# Fitting a nanobody to an IDEAL domain protein

How does a binder cover an oily patch that has charges scattered around it? That is the problem at this site on an IDEAL domain-containing protein from Alicyclobacillus. Leucines and aromatic rings from helices and strands lie beside aspartates, a glutamate and lysines, so burying the nonpolar surface risks cutting polar groups off from water.

Target sequence: MDTQLKYGDWVSFLFQHRALLGFIVKSMPDKQSYVIFVPETGKHYTCPAVMAIPEEPILKKSDVQALIDLSLDLKDEDWFHELSSQYLGIQGTSTCDNTT

Starting nanobody: QVQLQESGGGLVQAGGSLRLSCAASGTISSIFGMGWYRQAPGKERELVAGIFFGFGARYADSVKSRFTISRDNAKNTVYLQMNSLKPEDTAVYYCAAFRLTGSLEQYWGQGTQVTVSS

All structures and outcomes here come from computation, and none has been measured. Numbering is sequential along each chain, without an antibody numbering scheme, and CDR1 to CDR3 are the nanobody's binding loops. Each variant is compared with the parent, the best design so far, which stays in place until something beats it.

## G54W and F98Y

What happens with tryptophan at CDR2 position 54 and tyrosine at CDR3 position 98?

Prediction: The modelled interface deteriorates sharply. The binder's Gly54 only grazes the target, whereas tryptophan lies against target Trp10, Phe23, Pro57 and Leu59 and hydrogen bonds to the Gly8 backbone. Tyr98 keeps the contact with target Leu70. However, binder Phe53 loses its backbone hydrogen bond to Trp10, Phe32 leaves Trp10, and Phe55 trades Pro57 for Glu82. The new ring may gain its contacts by displacing its neighbours.

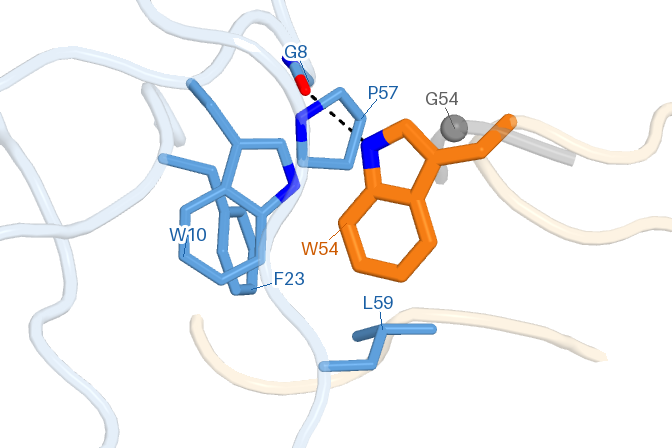
G54W beside target Gly8, Trp10, Phe23, Pro57 and Leu59, with the old side chain gray, the new one orange and target residues blue. Dashes in these pictures mark polar contacts in a single prediction; the text goes by what most predictions agree on, which may be fewer bonds.

## F32A and R58Q

How does the binder fare with alanine for a CDR1 ring and glutamine for a CDR2 charge?

Prediction: A large deterioration of the modelled interface follows, with no reliable pose. In the parent, Phe32 rests on target Trp10 and Leu67, while Arg58 forms salt bridges with target Asp76 and Glu82 and leans on Trp79. Alanine lacks the reach and glutamine the charge, so either could be responsible.

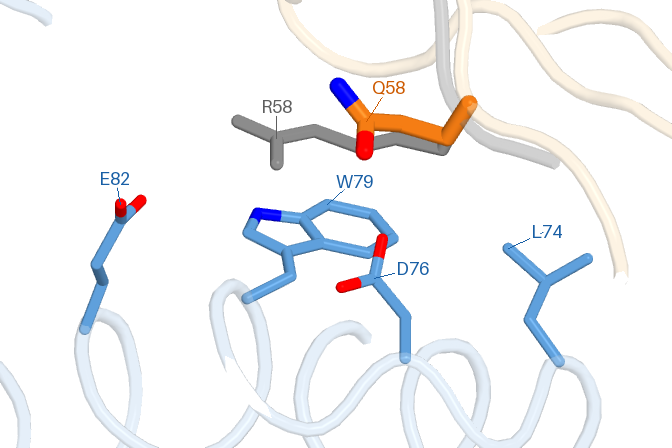
R58Q laid onto the parent's pose, near target Leu74, Asp76, Trp79 and Glu82.

## F32Y and F55I

What if Phe32 gains a hydroxyl and CDR2's Phe55 becomes isoleucine?

Prediction: The modelled interface deteriorates heavily, and the binder's placement is uncertain. The parent's Phe55 sits among target Pro57, Leu59, Leu67, Trp79 and Leu83, a hydrophobic pocket that shorter, branched isoleucine may underfill. Tyr32 could also bring a polar group into oily surroundings.

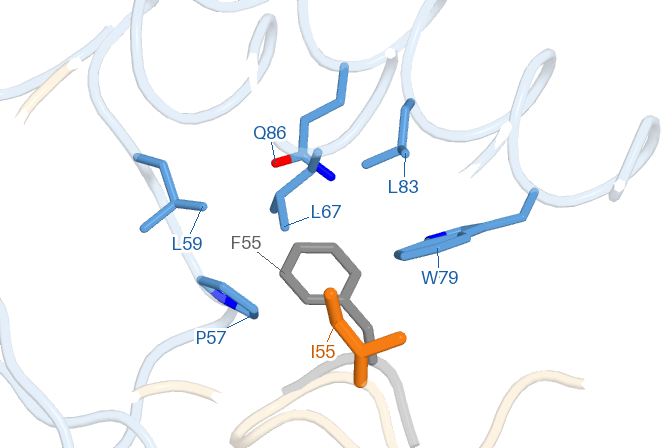
F55I with target Pro57, Leu59, Leu67, Trp79, Leu83 and Gln86.

## S30I and G54Y

What do isoleucine at CDR1 position 30 and tyrosine at position 54 do?

Prediction: They make the modelled interface deteriorate severely, leaving no dependable pose. Binder Ser30 originally touches target Phe37, a plausible partner for isoleucine if space allows. Gly54 has again become a large ring, which may crowd the loop or block a backbone shape that glycine permits.

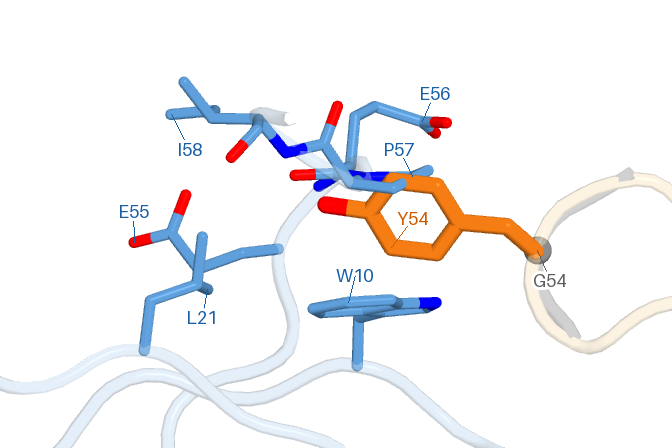
G54Y superimposed on the parent's pose, with target Trp10, Leu21, Glu55, Glu56, Pro57 and Ile58.

## F32Y and F53M

How does Tyr32 do alongside methionine at CDR2 position 53?

Prediction: Deterioration of the modelled interface is steep, and no convincing complex emerges. The parent's Phe53 lies over target Gly8 and Phe23 while its backbone bonds to Trp10. Methionine is hydrophobic but flexible, with no flat face to offer. Since F32Y also appears in an earlier setback, methionine cannot be singled out.

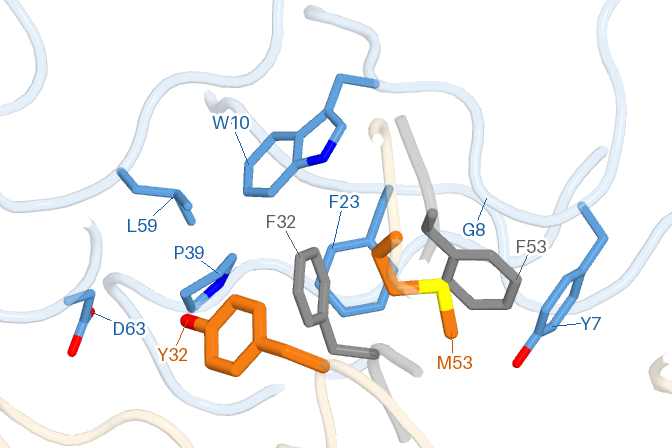
F53M and F32Y among target Tyr7, Gly8, Trp10, Phe23, Pro39, Leu59 and Asp63.

## S30G and F53T

What comes of shrinking Ser30 to glycine and Phe53 to threonine?

Prediction: The modelled interface deteriorates. Binder Thr53 still meets target Gly8 and Phe23, but the backbone bond to Trp10 disappears. Gly30 only skims target Phe23 and Phe37, and neighbouring Ser29 loses its hydrogen bonds to target His44. A new backbone bond from binder Leu104 to target Asp63 apparently does not compensate.

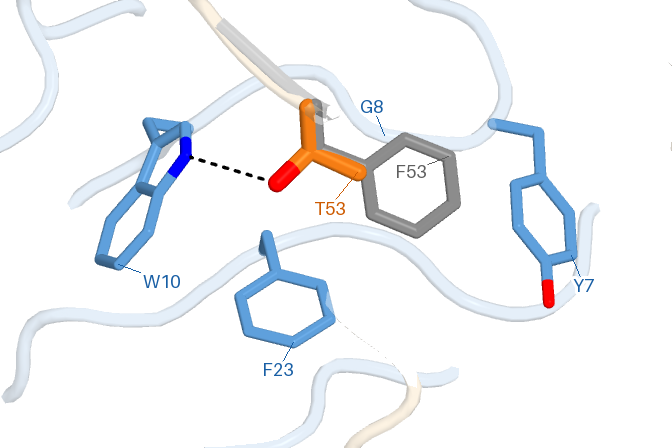
F53T next to target Tyr7, Gly8, Trp10 and Phe23.

## F52I and G102K

What is the effect of isoleucine at CDR2 position 52 and lysine at CDR3 position 102?

Prediction: Here the modelled interface deteriorates greatly, without a settled pose. In the parent, Phe52 spans target Leu70 and Trp79, and the Gly102 backbone hydrogen bonds to target Lys60. Isoleucine may not cover the same surface, and the added lysine could repel Lys60.

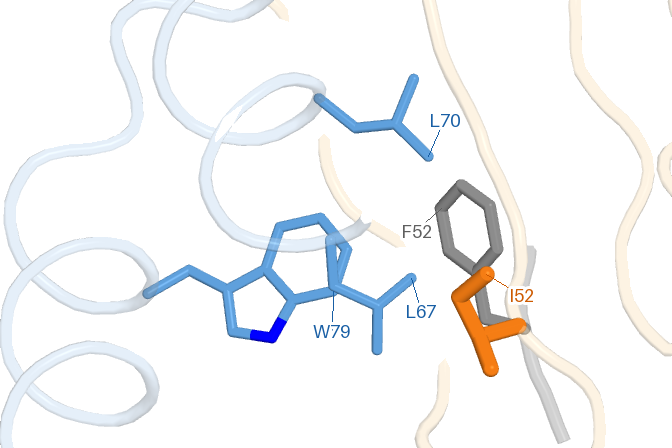
F52I overlaid on the parent's pose, beside target Leu67, Leu70 and Trp79.

## I31V and G54Y

What if Tyr54 is paired with valine in place of CDR1's Ile31?

Prediction: The result is a much deteriorated modelled interface. Binder Ile31 only brushes target Phe23, and valine makes no consistent contact. Tyr54 reaches target Pro57, but binder Phe53 loses its backbone bond to Trp10, just as with Trp54. That repetition suggests a ring here disturbs how CDR2 sits against the target strand.

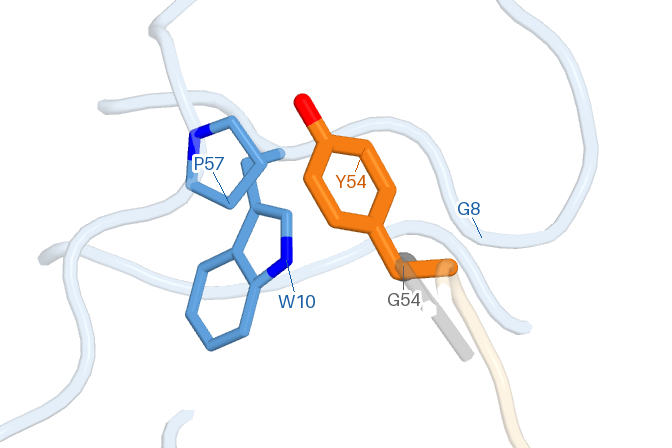
G54Y with target Gly8, Trp10 and Pro57.

## F55V and R58L

How does CDR2 respond to valine at position 55 and leucine at 58?

Prediction: The modelled interface deteriorates drastically and yields no trustworthy pose. Valine probably leaves much of the Phe55 pocket empty. Leucine could still lean on target Trp79, but it cannot replace the arginine's salt bridges to Asp76 and Glu82.

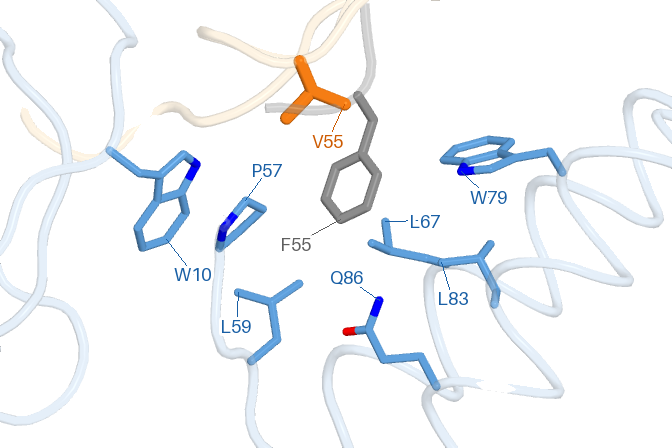
V55 from the F55V replacement, laid onto the parent's pose amid target Trp10, Pro57, Leu59, Leu67, Trp79, Leu83 and Gln86.

## I31V and L104I

What does Val31 do together with isoleucine for CDR3's Leu104?

Prediction: The modelled interface improves, and both replacements enter the parent. Binder Leu104 rests on target Ala66, whereas isoleucine, branching closer to the backbone, meets Asp63 and Leu67 on the same helix. Val31 stays marginal to target Phe23. The gain comes even though binder Ser29 loses its backbone bond to His44 and Phe32 leaves Trp10. A better fit along the helix is plausible, though neither replacement is tested alone.

Val31's presence here also makes Tyr54 the likelier cause of that pair's earlier decline.

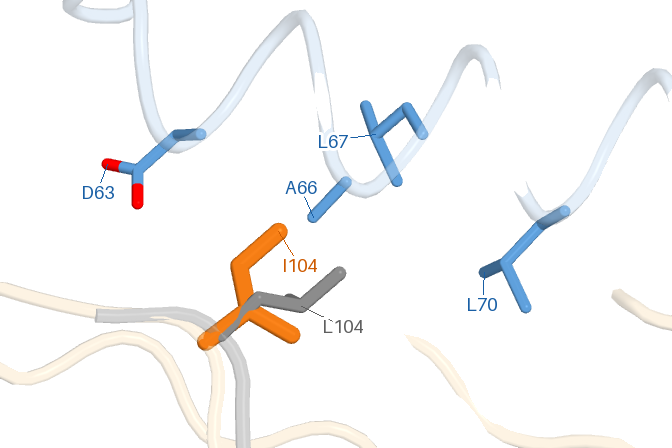
L104I against target Asp63, Ala66, Leu67 and Leu70.

## F55L and L100F

What happens when Phe55 becomes leucine and CDR3's Leu100 becomes phenylalanine?

Prediction: This exchange makes the modelled interface deteriorate sharply, with the pose unresolved. Leucine keeps position 55 oily but gives up the broad ring. The parent's Leu100 fits against target Trp10 and Pro39, where phenylalanine might be too bulky.

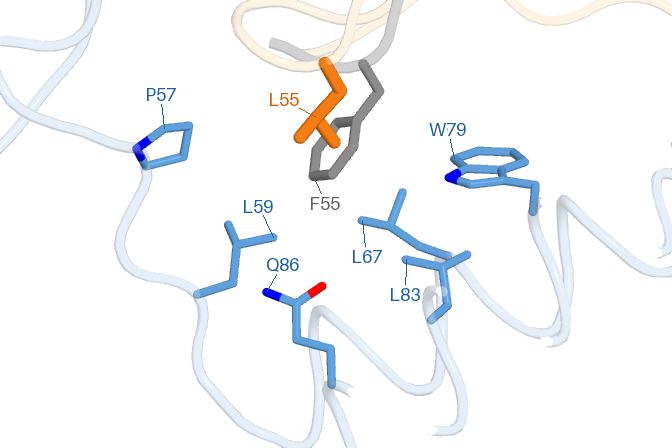
F55L surrounded by target Pro57, Leu59, Leu67, Trp79, Leu83 and Gln86.

## F52I and S103N

How does Ile52 fare with asparagine for CDR3's Ser103?

Prediction: A severe deterioration leaves the modelled interface without a reliable arrangement. The parent's Ser103 only grazes target Lys60 and Asp63. Losing the Phe52 ring from target Leu70 and Trp79 seems the likelier cause, since both variants with Ile52 do poorly.

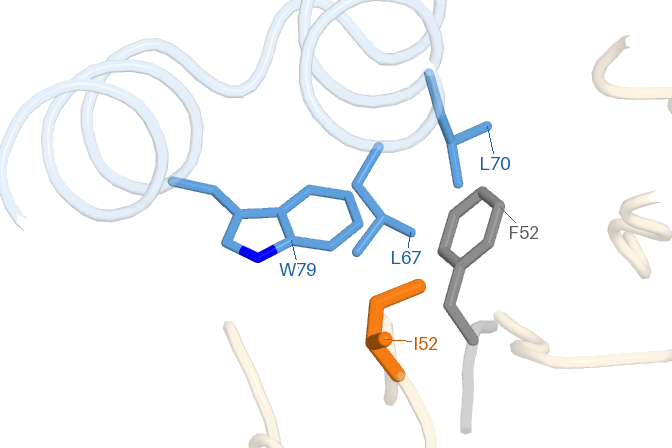
F52I near target Leu67, Leu70 and Trp79.

## T101I and S103N

And what if Asn103 comes with isoleucine for CDR3's Thr101?

Prediction: With this pair the modelled interface improves, giving a new parent that carries both. Binder position 101 shifts from brushing target Pro39 to brushing Phe37, and Asn103 lightly touches target Asp63. These faint contacts do not explain the gain. Asn103 is tolerated here, however, which strengthens the suspicion against Ile52.

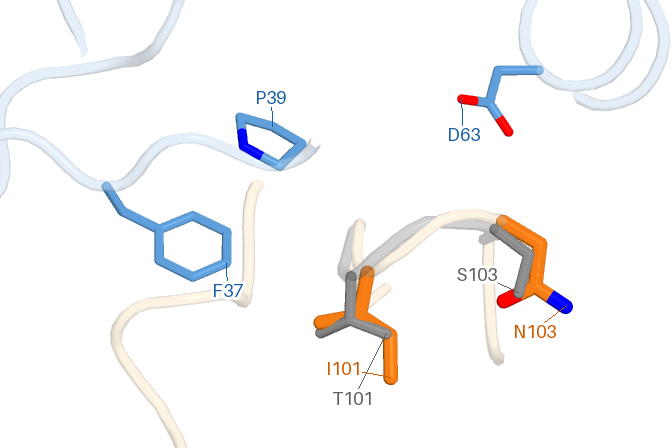
S103N and T101I with target Phe37, Pro39 and Asp63.

## F98L and N103P

What follows from leucine at position 98 and proline at 103, both in CDR3?

Prediction: The modelled interface deteriorates. Binder Phe98 sits firmly on target Leu70, while leucine only skims Leu67 and Leu70. Pro103 remains peripheral, near target Lys60 and Asp63. Elsewhere, binder Phe32 regains Trp10, Ile101 settles on Phe37 and framework Asn76 bonds to target Tyr7. Looser packing at position 98, or proline's constraint on the backbone, may outweigh those additions.

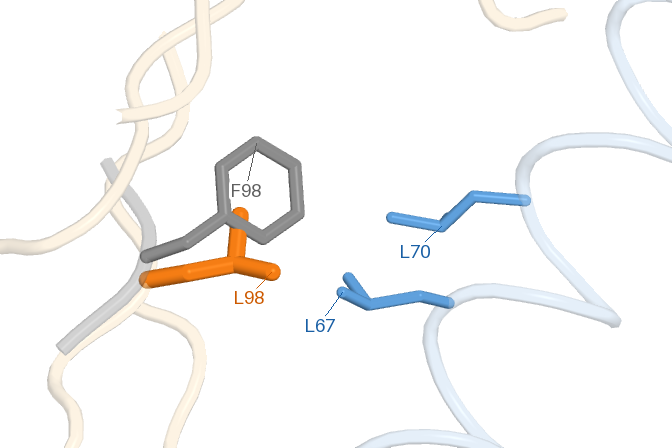
F98L beside target Leu67 and Leu70.

## R58F and I104Y

How do phenylalanine at position 58 and tyrosine at 104 affect the complex?

Prediction: The modelled interface deteriorates greatly, and no clear pose is found. Binder Phe58 might stack on target Trp79, but it leaves Asp76 and Glu82 without their positive partner. Tyrosine may also be too large where the parent's Ile104 nestles against target Asp63, Ala66 and Leu67.

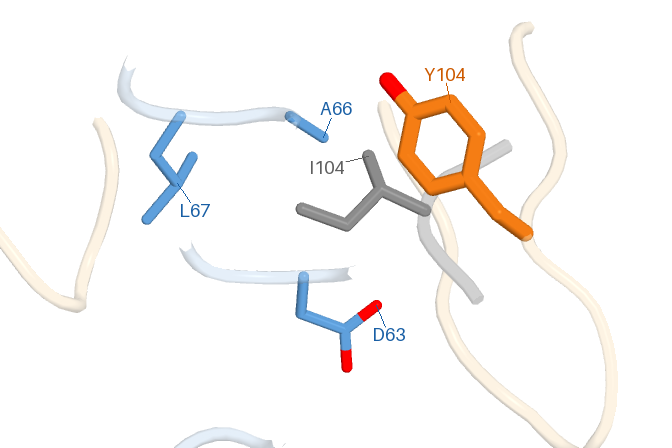
I104Y placed on the parent's pose, with target Asp63, Ala66 and Leu67.

## S29Y and F55N

What about tyrosine for CDR1's Ser29 with asparagine for Phe55?

Prediction: Deterioration of the modelled interface is large, with the binder's position in doubt. The parent's Ser29 touches and hydrogen bonds to target His44, a close approach that tyrosine is unlikely to reproduce. Asparagine, meanwhile, would put a small polar amide into the hydrophobic Phe55 pocket.

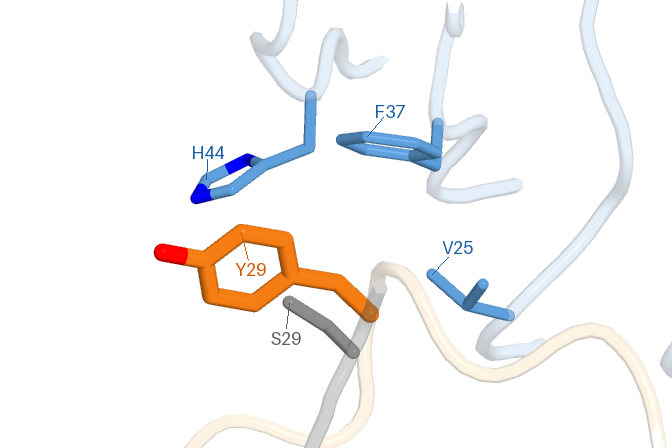
S29Y near target Val25, Phe37 and His44.

## The resulting design

The best design carries I31V, T101I, S103N and L104I. It is predicted to improve on the start, and its interface is modelled with moderate confidence.

Final sequence: QVQLQESGGGLVQAGGSLRLSCAASGTISSVFGMGWYRQAPGKERELVAGIFFGFGARYADSVKSRFTISRDNAKNTVYLQMNSLKPEDTAVYYCAAFRLIGNIEQYWGQGTQVTVSS

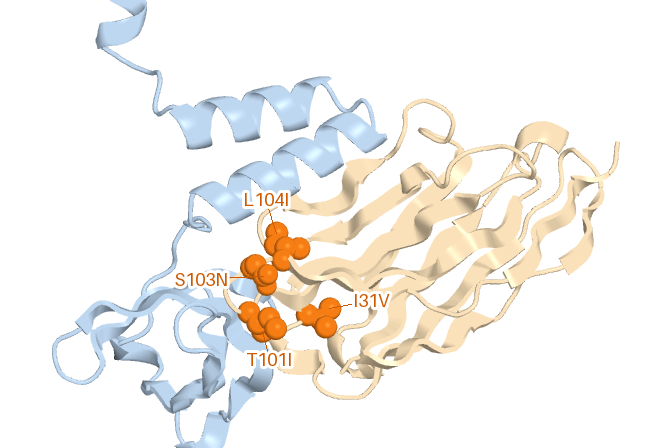
The whole final complex, with the target pale blue, the binder pale orange and side chains that differ from the start as orange spheres.

## What this target wants

Because replacements come in pairs, preferences at single positions are inferences. The predictions favor keeping CDR2's phenylalanines: Phe55 in the pocket lined by target Leu59, Leu67, Trp79 and Leu83, Phe52 across Leu70 and Trp79, and Phe53 over Gly8 and Phe23, with its backbone bonded to Trp10. They also favor glycine at binder position 54 and a positive Arg58 facing target Asp76 and Glu82.

Around this core, the preferred binder keeps Phe32 on target Leu67, Phe98 on Leu70, Leu100 on Trp10 and Pro39, and small residues at 29, 30 and 102 beside His44, Phe37 and Lys60, respectively. Isoleucine at 104 appears to suit the target helix, and the lightly engaged positions 31, 101 and 103 offer some room for change.

The predictions argue against replacing the core rings with aliphatic or polar side chains, removing the charge at 58, or adding a ring at 54, even when it brings new contacts.